Reading a helical binder against a HEAT-repeat protein, one mutation at a time

The target is a PBS lyase HEAT domain protein repeat-containing protein from Methanomicrobiaceae, and the sequence used here may be one domain of it. HEAT repeats are pairs of helices that stack side by side into an elongated array.

Target sequence: MCKSERIGLLIEGLYGPDKAERAKCIEELVECGKTAVIPLINLLDDDSWVIRYRAAEALGLIGDERALSALTGSLHDEKDHVRYMAAKGLGMFGQKESSISLLPLLRDKNEYVRRITAVSLGNIGVSSSAKAALETAVKIEKDSSALDAMKQALEKIS

The binder is a minibinder of 84 residues.

Starting binder sequence: MTIEEQQRRVAGRQRAVRRRVREVERELASYRRRIRALPGGARRERRRLRRLGNRADAELDWLEVAQEHLAGAARYLEAQRAAQ

This is the structural model for those sequences.
């Protein structure tokens, strides 16, 4: 278990410019597990989209169910990076209830968000609403990579 | 738009992303050098440069997403072209 002071230092490391050092901080926060979850959830309201993005990443990797509601809220973030990471994280959790919250992101204005949403729906698994939404999305999708991901997700859940 | 036209557009985007990666990598390296060169006690400038570096690094993360996305598009379009 990690003390709050150490968690604070690791979170401060998420503000750093070095990917390798940031990755180590994320790994250590994941090892802290449950004790890091609430502090990281609070960062999902940070003024900086970079911090919100990194918090969503860490929470997705920790996989603690207490983050599920907060990550679902991040699906509505103004910044596409944050929506992307929240959708990715929810797909990693694999909770069937997250499927319904992800469906509107199949129409996200950002093609990377549409792609990762399809991947996450495929990972979560069978749902009649997800199948119907993907079938509709395939008919109108113009981005080749997102289209391919939607087709693959349909194969997974059919 | 034809599959070949889509392939050319994807290739163009891939080149643009590679150029942008190099630009951002140079920016990040510059911020790191400037941080190392700061005298002790320059806390405000150190914090400023760290913030800029963190933003540049987040952009590199996003460019990685773009590279993966475009690689997927290229594979998909080649499969579609081969099936014509």
């Amino acid at each position: 278990m990690c003390k709050s002071e150490r968690i604070g230092l690791l979170i401060e490391g998420l503000y750093g410019p070095d990917k390798a050092e940031r990755a180590k901080c994320i790994e250590e926060l994941v090892e802290c597990g449950k004790t890091a979850v609430i502090p990281l959830i609070n960062l999902l309201d940070d003024d900086s989209w970079v911090i919100r993005y990194r918090a969503a990443e860490a929470l997705g990797l920790i996989g603690d169910e207490r983050a599920l509601s907060a990550l679902t809220g991040s699906l509505h973030d103004e910044k596409d990076h944050v929506r992307y990471m929240a959708a990715k994280g929810l797909g990693m959790f694999g909770q069937k209830e997250s499927s319904i919250s992800l469906l509107p992101l199949l129409r996200d204005k950002n093609e990377y968000v549409r792609r990762i949403t399809a991947v996450s729906l495929g990972n979560i698994g069978v749902s009649s609403s997800a199948k119907a939404a993907l079938e509709t999305a395939v008919k109108i999708e113009k981005d080749s990579s997102a289209l391919d991901a939607m087709k693959q997700a349909l194969e997974k859940i059919s | 738009m034809t599959i070949e036209e889509q392939q050319r557009r994807v290739a163009g985007r891939q080149r643009a992303v590679r150029r942008r990666v190099r630009e951002v990598e140079r920016e990040l390296a510059s911020y790191r050098r400037r941080i190392r060169a700061l005298p002790g006690g320059a806390r405000r400038e150190r914090r400023r440069l760290r913030r800029l570096g963190n933003r540049a690094d987040a952009e590199l993360d996003w460019l990685e997403v773009a590279q993966e996305h475009l690689a997927g598009a290229a594979r998909y379009l080649e499969a579609q072209r081969a099936a014509q």

Everything that follows is computed, structures and outcomes alike; nothing has been measured, and whether any of these designs really binds is unknown.

The target site runs across several repeats. At one end, the loop residues Tyr15, Gly16, Pro17 and Asp18 lie near the helix residues Lys19 and Arg22. In the middle are Trp49, Val50, Arg54, Asp80, His81 and Tyr84. At the other end are Glu111, Tyr112, Arg115, Asp143 and the stretch from Ser144 to Asp148, with Lys151 just beyond. The site therefore offers aromatic surface, small polar residues and charges of both signs. The starting binder meets it mostly with its second helix, helped by a few residues of its first. Each variant below changes the running best, which at the outset is the starting design.

1. What happens when a small residue in the middle of the interface gains a charge? The mutation is alanine 58 to glutamate, in the binder's second helix. Ala58 packs against the target's Trp49 and Val50. The variant is predicted to be very harmful, so the starting design stays the running best. The modelled pose shifts: Glu58 packs on Trp49 and His81 and forms a salt bridge with the target's Lys79, while binder Arg13 loses its salt bridge with Glu111 and binder Asn54 loses its packing on Tyr15 and Gly16. A likely reason is that a larger, charged side chain suits this spot beside Trp49 and Val50 poorly, and one new salt bridge does not make up for it.

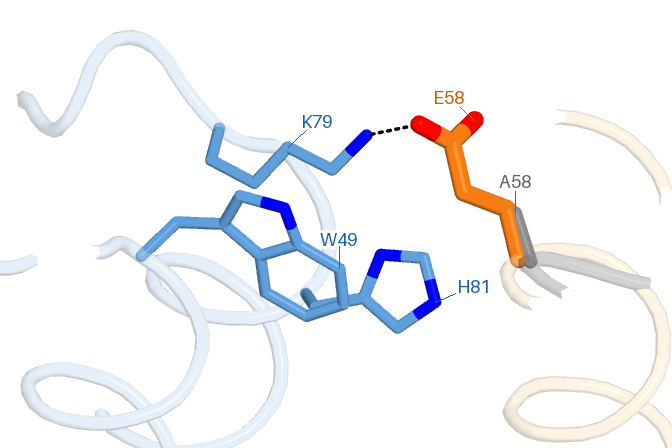
The mutation alanine 58 to glutamate, with the old side chain in gray, the new one in orange and the target's Trp49, Lys79 and His81 in blue, the old binder being laid onto the new pose. The close-ups each come from a single predicted structure, whose polar contacts are dashed; the text counts only contacts that most of the models share.

2. Could an aromatic ring do more than a small polar side chain near the target's first loop? The mutation is asparagine 54 to tyrosine, in the second helix. Asn54 packs on the target's Tyr15 and Gly16 and hydrogen-bonds to Arg54. The variant is predicted to be harmless but no improvement, and the starting design is kept. Tyr54 packs on Tyr15 and Val50 and hydrogen-bonds to Ser48, so one set of contacts replaces another. The likely reading is that these gains and losses roughly cancel.

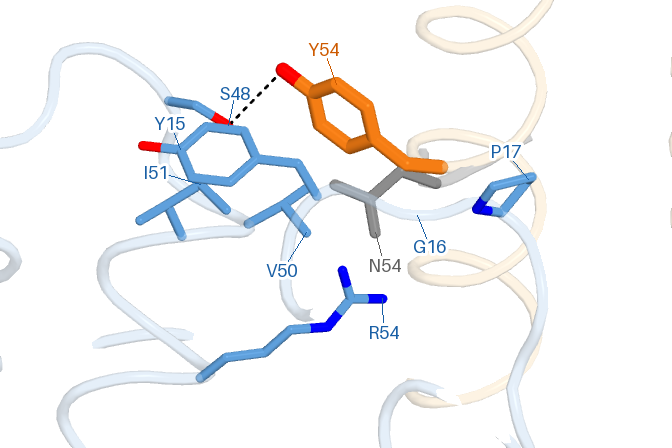
The mutation asparagine 54 to tyrosine, beside the target's Tyr15, Gly16, Pro17, Ser48, Val50, Ile51 and Arg54.

3. Does a large aromatic residue need its full size, or is any aromatic ring enough? The mutation is tryptophan 62 to tyrosine, in the second helix. Trp62 packs on four target residues: Asp80, His81, Tyr84 and Tyr112. The variant is predicted to impair binding badly, and the running best is unchanged. Tyr62 keeps His81 and Tyr112 and gains a hydrogen bond to Asn110, but it no longer packs on Asp80 or Tyr84. Binder Asn54 also loses its contacts with Tyr15, Gly16 and Arg54. The smaller ring probably covers too little of this surface, and the added hydrogen bond does not compensate.

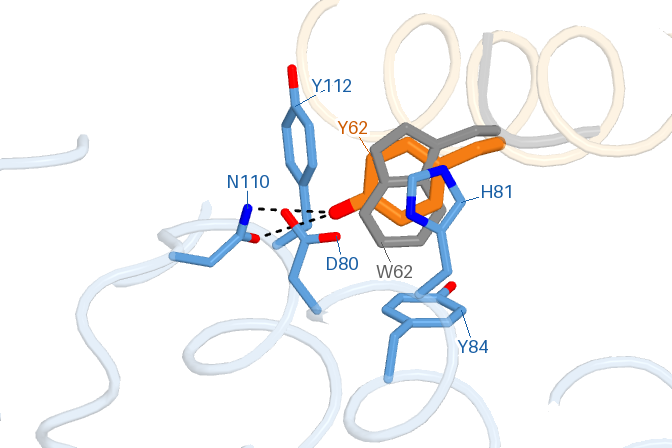
The mutation tryptophan 62 to tyrosine, beside the target's Asp80, His81, Tyr84, Asn110 and Tyr112.

4. The target's Tyr112 is aromatic, so would it welcome a second tyrosine? The mutation is alanine 66 to tyrosine, in the second helix, where Ala66 packs on Tyr112. The variant is predicted to be severely damaging, and the starting design still stands. The model no longer settles on a reliable docked arrangement, so no new contacts can be read. A plausible cause is size: there may be no room here for a bulky ring.

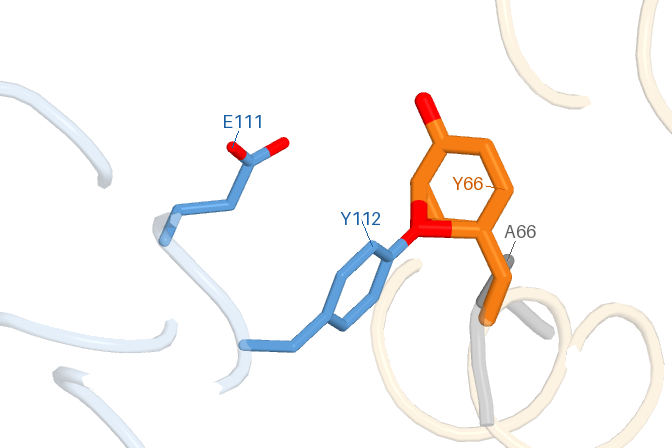
The mutation alanine 66 to tyrosine, beside the target's Glu111 and Tyr112.

5. Is a long, positively charged side chain the best partner for a valine? The mutation is arginine 55 to phenylalanine, in the second helix, where Arg55 packs on the target's Val50. The variant is predicted to bind better, and it becomes the running best. Phe55 packs on the same Val50, so the contacts themselves do not explain the gain. A nonpolar ring may simply suit a nonpolar neighbor, but that is a tentative inference.

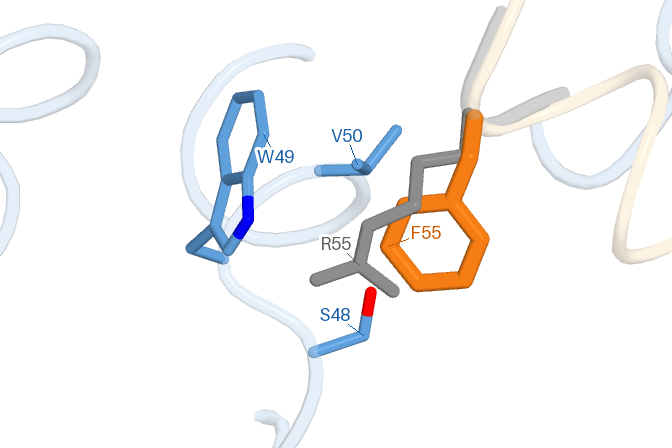
The mutation arginine 55 to phenylalanine, beside the target's Ser48, Trp49 and Val50.

6. With Phe55 in place, might another arginine give way to a nonpolar residue? The mutation is arginine 50 to leucine, near the start of the second helix. Arg50 makes only light contact with the target's Tyr15, Gly16 and Pro17. The variant is predicted to be tolerated, with no clear change, and the design with Phe55 is carried forward. Leu50 packs on Pro17, while binder Asp57 loses its salt bridge with the target's Arg54. The better packing and the lost charge pairing may offset each other.

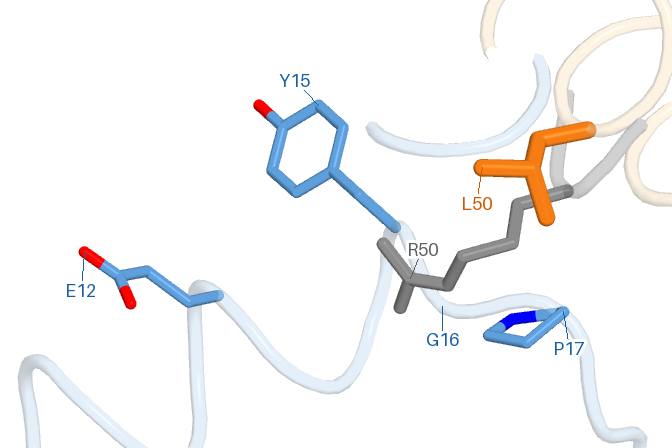
The mutation arginine 50 to leucine, beside the target's Glu12, Tyr15, Gly16 and Pro17.

7. How much rests on a tyrosine toward the far end of the second helix? The mutation is tyrosine 76 to asparagine. Tyr76 packs on the target's Ser144, Leu147 and Asp148 and hydrogen-bonds to Lys151. The variant is predicted to bind far worse, and the running best is unchanged. The prediction gives no dependable placement for the binder, and so no new contacts to compare. Asparagine is polar but small and has no ring, so it probably cannot replace the packing that tyrosine provides.

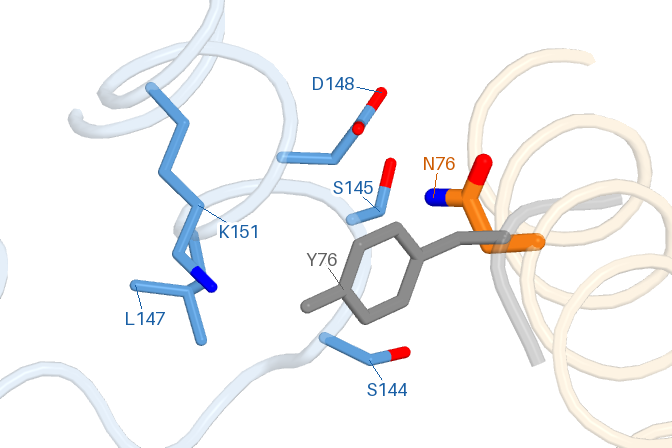
The mutation tyrosine 76 to asparagine, beside the target's Ser144, Ser145, Leu147, Asp148 and Lys151.

8. Does position 55 need a ring, or will another nonpolar side chain serve? The mutation is phenylalanine 55 to isoleucine, in the second helix, where Phe55 packs on the target's Val50. The variant is predicted to be about as good as its parent, so Phe55 is retained. Ile55 touches Val50 only lightly. The weaker contact seems to cost little, which suggests that this position is not very demanding.

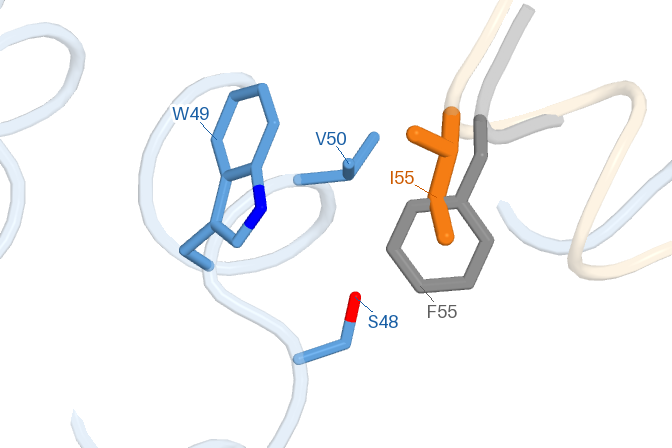
The mutation phenylalanine 55 to isoleucine, beside the target's Ser48, Trp49 and Val50.

9. Can a small residue grow just a little? The mutation is alanine 73 to valine, in the second helix, where Ala73 packs on the target's Ser145. The variant is predicted to be highly damaging, and the running best stays as it was. Again the model finds no trustworthy docked arrangement, so the contacts cannot show what went wrong. Valine is only modestly larger than alanine, so a tight fit against the target is a reasonable suspicion, though not a demonstrated one.

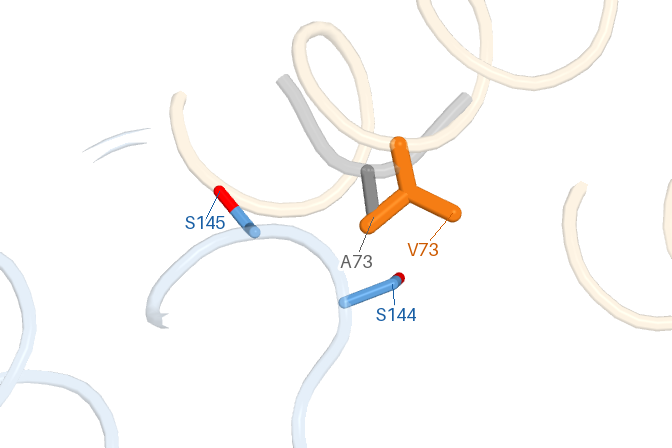
The mutation alanine 73 to valine, beside the target's Ser144 and Ser145.

10. What if a side chain facing Tyr112 shrinks instead of growing? The mutation is alanine 66 to glycine, in the second helix, where Ala66 packs on that target tyrosine. The variant is predicted to improve binding, and it becomes the running best, now with Phe55 and Gly66. Gly66 makes only slight contact with Tyr112, so the gain does not come from added contact here. Together with the poor result for tyrosine at this position, it suggests that space beside Tyr112 is worth more than bulk.

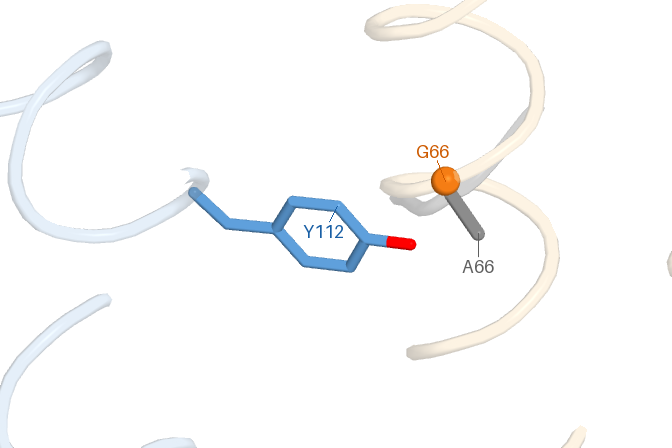
The mutation alanine 66 to glycine, beside the target's Tyr112.

11. Does a lone hydrogen bond at the edge matter? The mutation is glutamine 6 to asparagine, in the binder's first helix, where Gln6 hydrogen-bonds to the target's Ser144. The variant is predicted to be neither helpful nor harmful to any clear degree, and Gln6 is kept. Asn6 has no steady contact with the target, probably because its side chain is shorter. The lost hydrogen bond therefore appears to contribute little to predicted binding.

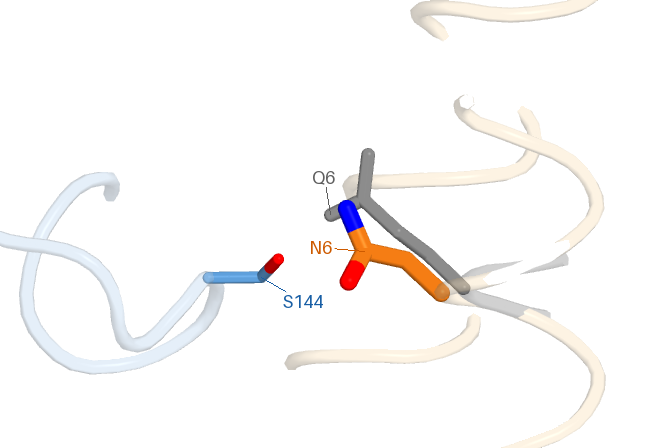
The mutation glutamine 6 to asparagine, beside the target's Ser144.

12. Now that Gly66 is present, does position 55 still favor phenylalanine over the original arginine? The mutation is phenylalanine 55 to arginine, in the second helix. In the running best, Phe55 packs on the target's Trp49 and Val50. The variant is predicted to be tolerated, about level with its parent, and Phe55 stays. Arg55 packs on the same two residues. Nearby, binder Asn54 gains packing on Gly16 and a hydrogen bond to Arg22, while binder Arg32 loses its salt bridge with Asp18. Arginine's long side chain can evidently cover this surface too, so the advantage of phenylalanine seems to depend on the rest of the design.

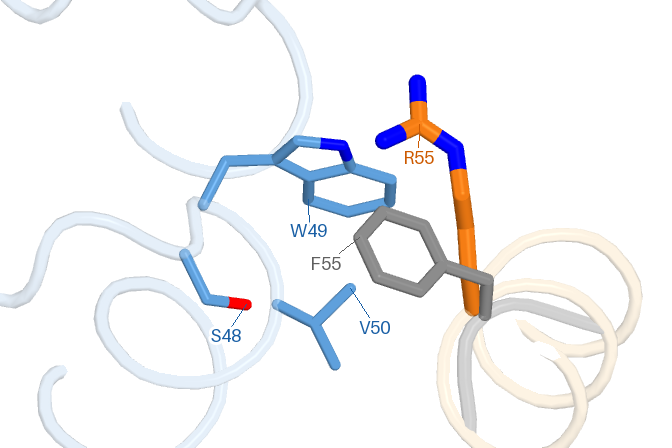
The mutation phenylalanine 55 to arginine, beside the target's Ser48, Trp49 and Val50.

13. Can two neighbors be enlarged together over the same patch? The mutations are phenylalanine 55 to tyrosine and alanine 58 to leucine, both in the second helix. Phe55 and Ala58 each pack on the target's Trp49 and Val50. The variant is predicted to bind worse, and the running best is retained. Leu58 keeps both contacts and adds Tyr53, but Tyr55 packs only on Val50. Farther along, binder Trp62 loses Asp80 and binder Leu77 loses Ser144. The added bulk may disturb the fit elsewhere, but with both changes made at once, neither can be blamed alone.

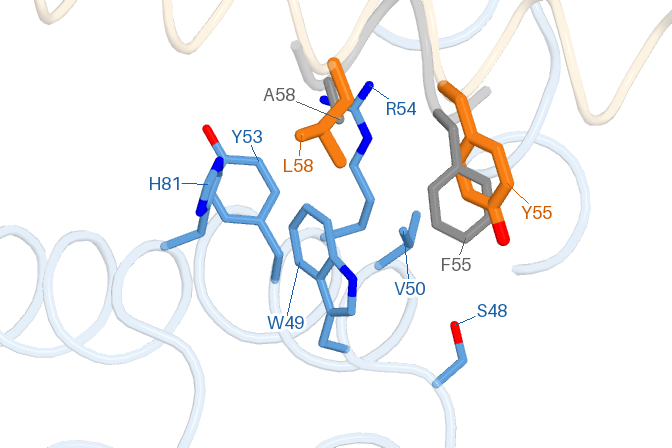
The mutations phenylalanine 55 to tyrosine and alanine 58 to leucine, beside the target's Ser48, Trp49, Val50, Tyr53, Arg54 and His81.

14. The target's Lys151 is positively charged, so could a negative side chain at position 76 exploit it? The mutation is tyrosine 76 to glutamate, in the second helix. Tyr76 packs on Ser144, Leu147 and Asp148 and hydrogen-bonds to Lys151. The variant is predicted to be extremely harmful, and Tyr76 remains. No reliable docked arrangement emerges, so a salt bridge with Lys151 cannot be claimed. Like asparagine, glutamate lacks the aromatic ring, which is probably what this position needs.

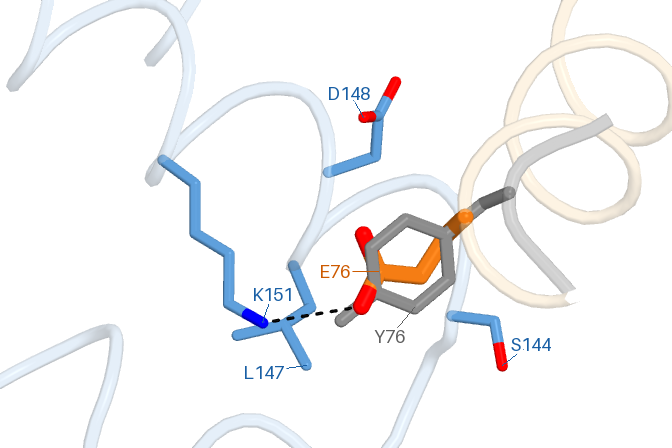
The mutation tyrosine 76 to glutamate, beside the target's Ser144, Leu147, Asp148 and Lys151.

15. What if two polar residues near the first loop both become less polar? The mutations are arginine 32 to methionine, in the first helix, and asparagine 54 to alanine, in the second. Arg32 forms a salt bridge with the target's Asp18. Asn54 packs on Tyr15 and hydrogen-bonds to Arg54 through both its backbone and its side chain. The variant is predicted to be advantageous, and it becomes the running best. Met32 packs on Pro17 and Asp18, and Ala54 still packs on Tyr15. Binder Asp57 loses its packing on Lys19 and Arg22, and binder Asp61 loses its salt bridge with Lys19. Nonpolar contact with the loop may outweigh the lost polar contacts, but the pair was tried together, so the credit cannot be divided.

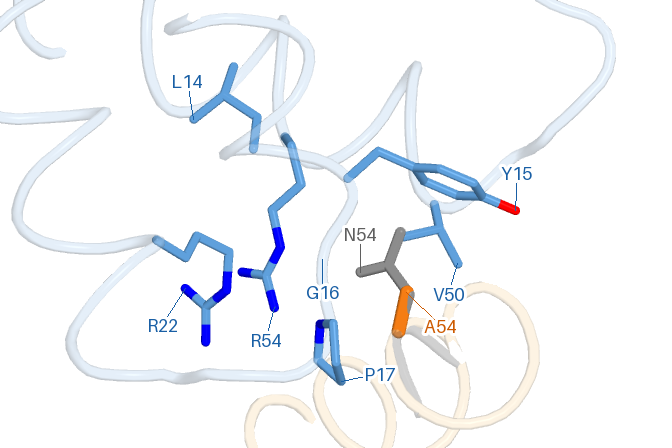
The mutation asparagine 54 to alanine, beside the target's Leu14, Tyr15, Gly16, Pro17, Arg22, Val50 and Arg54.

This last variant is the overall best. It carries Met32, Ala54, Phe55 and Gly66, and it is predicted to bind much better than the starting design.

Final binder sequence: MTIEEQQRRVAGRQRAVRRRVREVERELASYMRRIRALPGGARRERRRLRRLGAFADAELDWLEVGQEHLAGAARYLEAQRAAQ

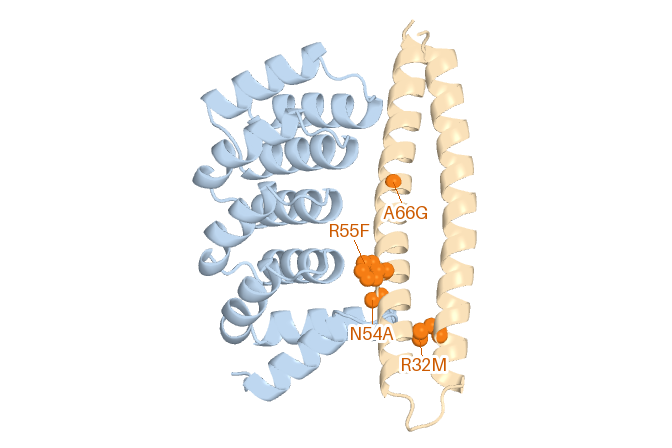
The whole final complex, with the target in pale blue, the binder in pale orange and the side chains that differ from the start as orange spheres.

What does this target want from a binder? The predictions favor a second helix that places large aromatic residues at two points and keeps small ones between them. Position 62 favors tryptophan, which spans Asp80, His81, Tyr84 and Tyr112; tyrosine falls well short. Position 76 favors tyrosine, against Ser144, Leu147, Asp148 and Lys151; neither asparagine nor glutamate replaces it.

The small positions matter just as much. Position 66, facing Tyr112, favors glycine over alanine and strongly disfavors tyrosine. Position 73, against Ser145, favors alanine over valine. Position 58, against Trp49 and Val50, favors alanine over glutamate; leucine there is doubtful, since it was tried only alongside a change at position 55.

Other positions are more forgiving. At position 55, phenylalanine, isoleucine and arginine can all serve, though phenylalanine helped when it first replaced arginine. Leucine at position 50 and asparagine at position 6 change little. Near the Tyr15 to Asp18 loop, methionine 32 and alanine 54 are favored as a pair, with their separate contributions unknown.

The final model also has Asp57 and Asp61 in salt bridges with the target's Arg22 and Arg54, Arg13 in salt bridges with Glu111 and Asp143, and His69 contacting several residues around Tyr112. These pairings make chemical sense, but none of those four binder residues was mutated, so their importance remains untested. What the predictions advise against is added bulk at the small positions, and trading broad aromatic packing for a single polar contact.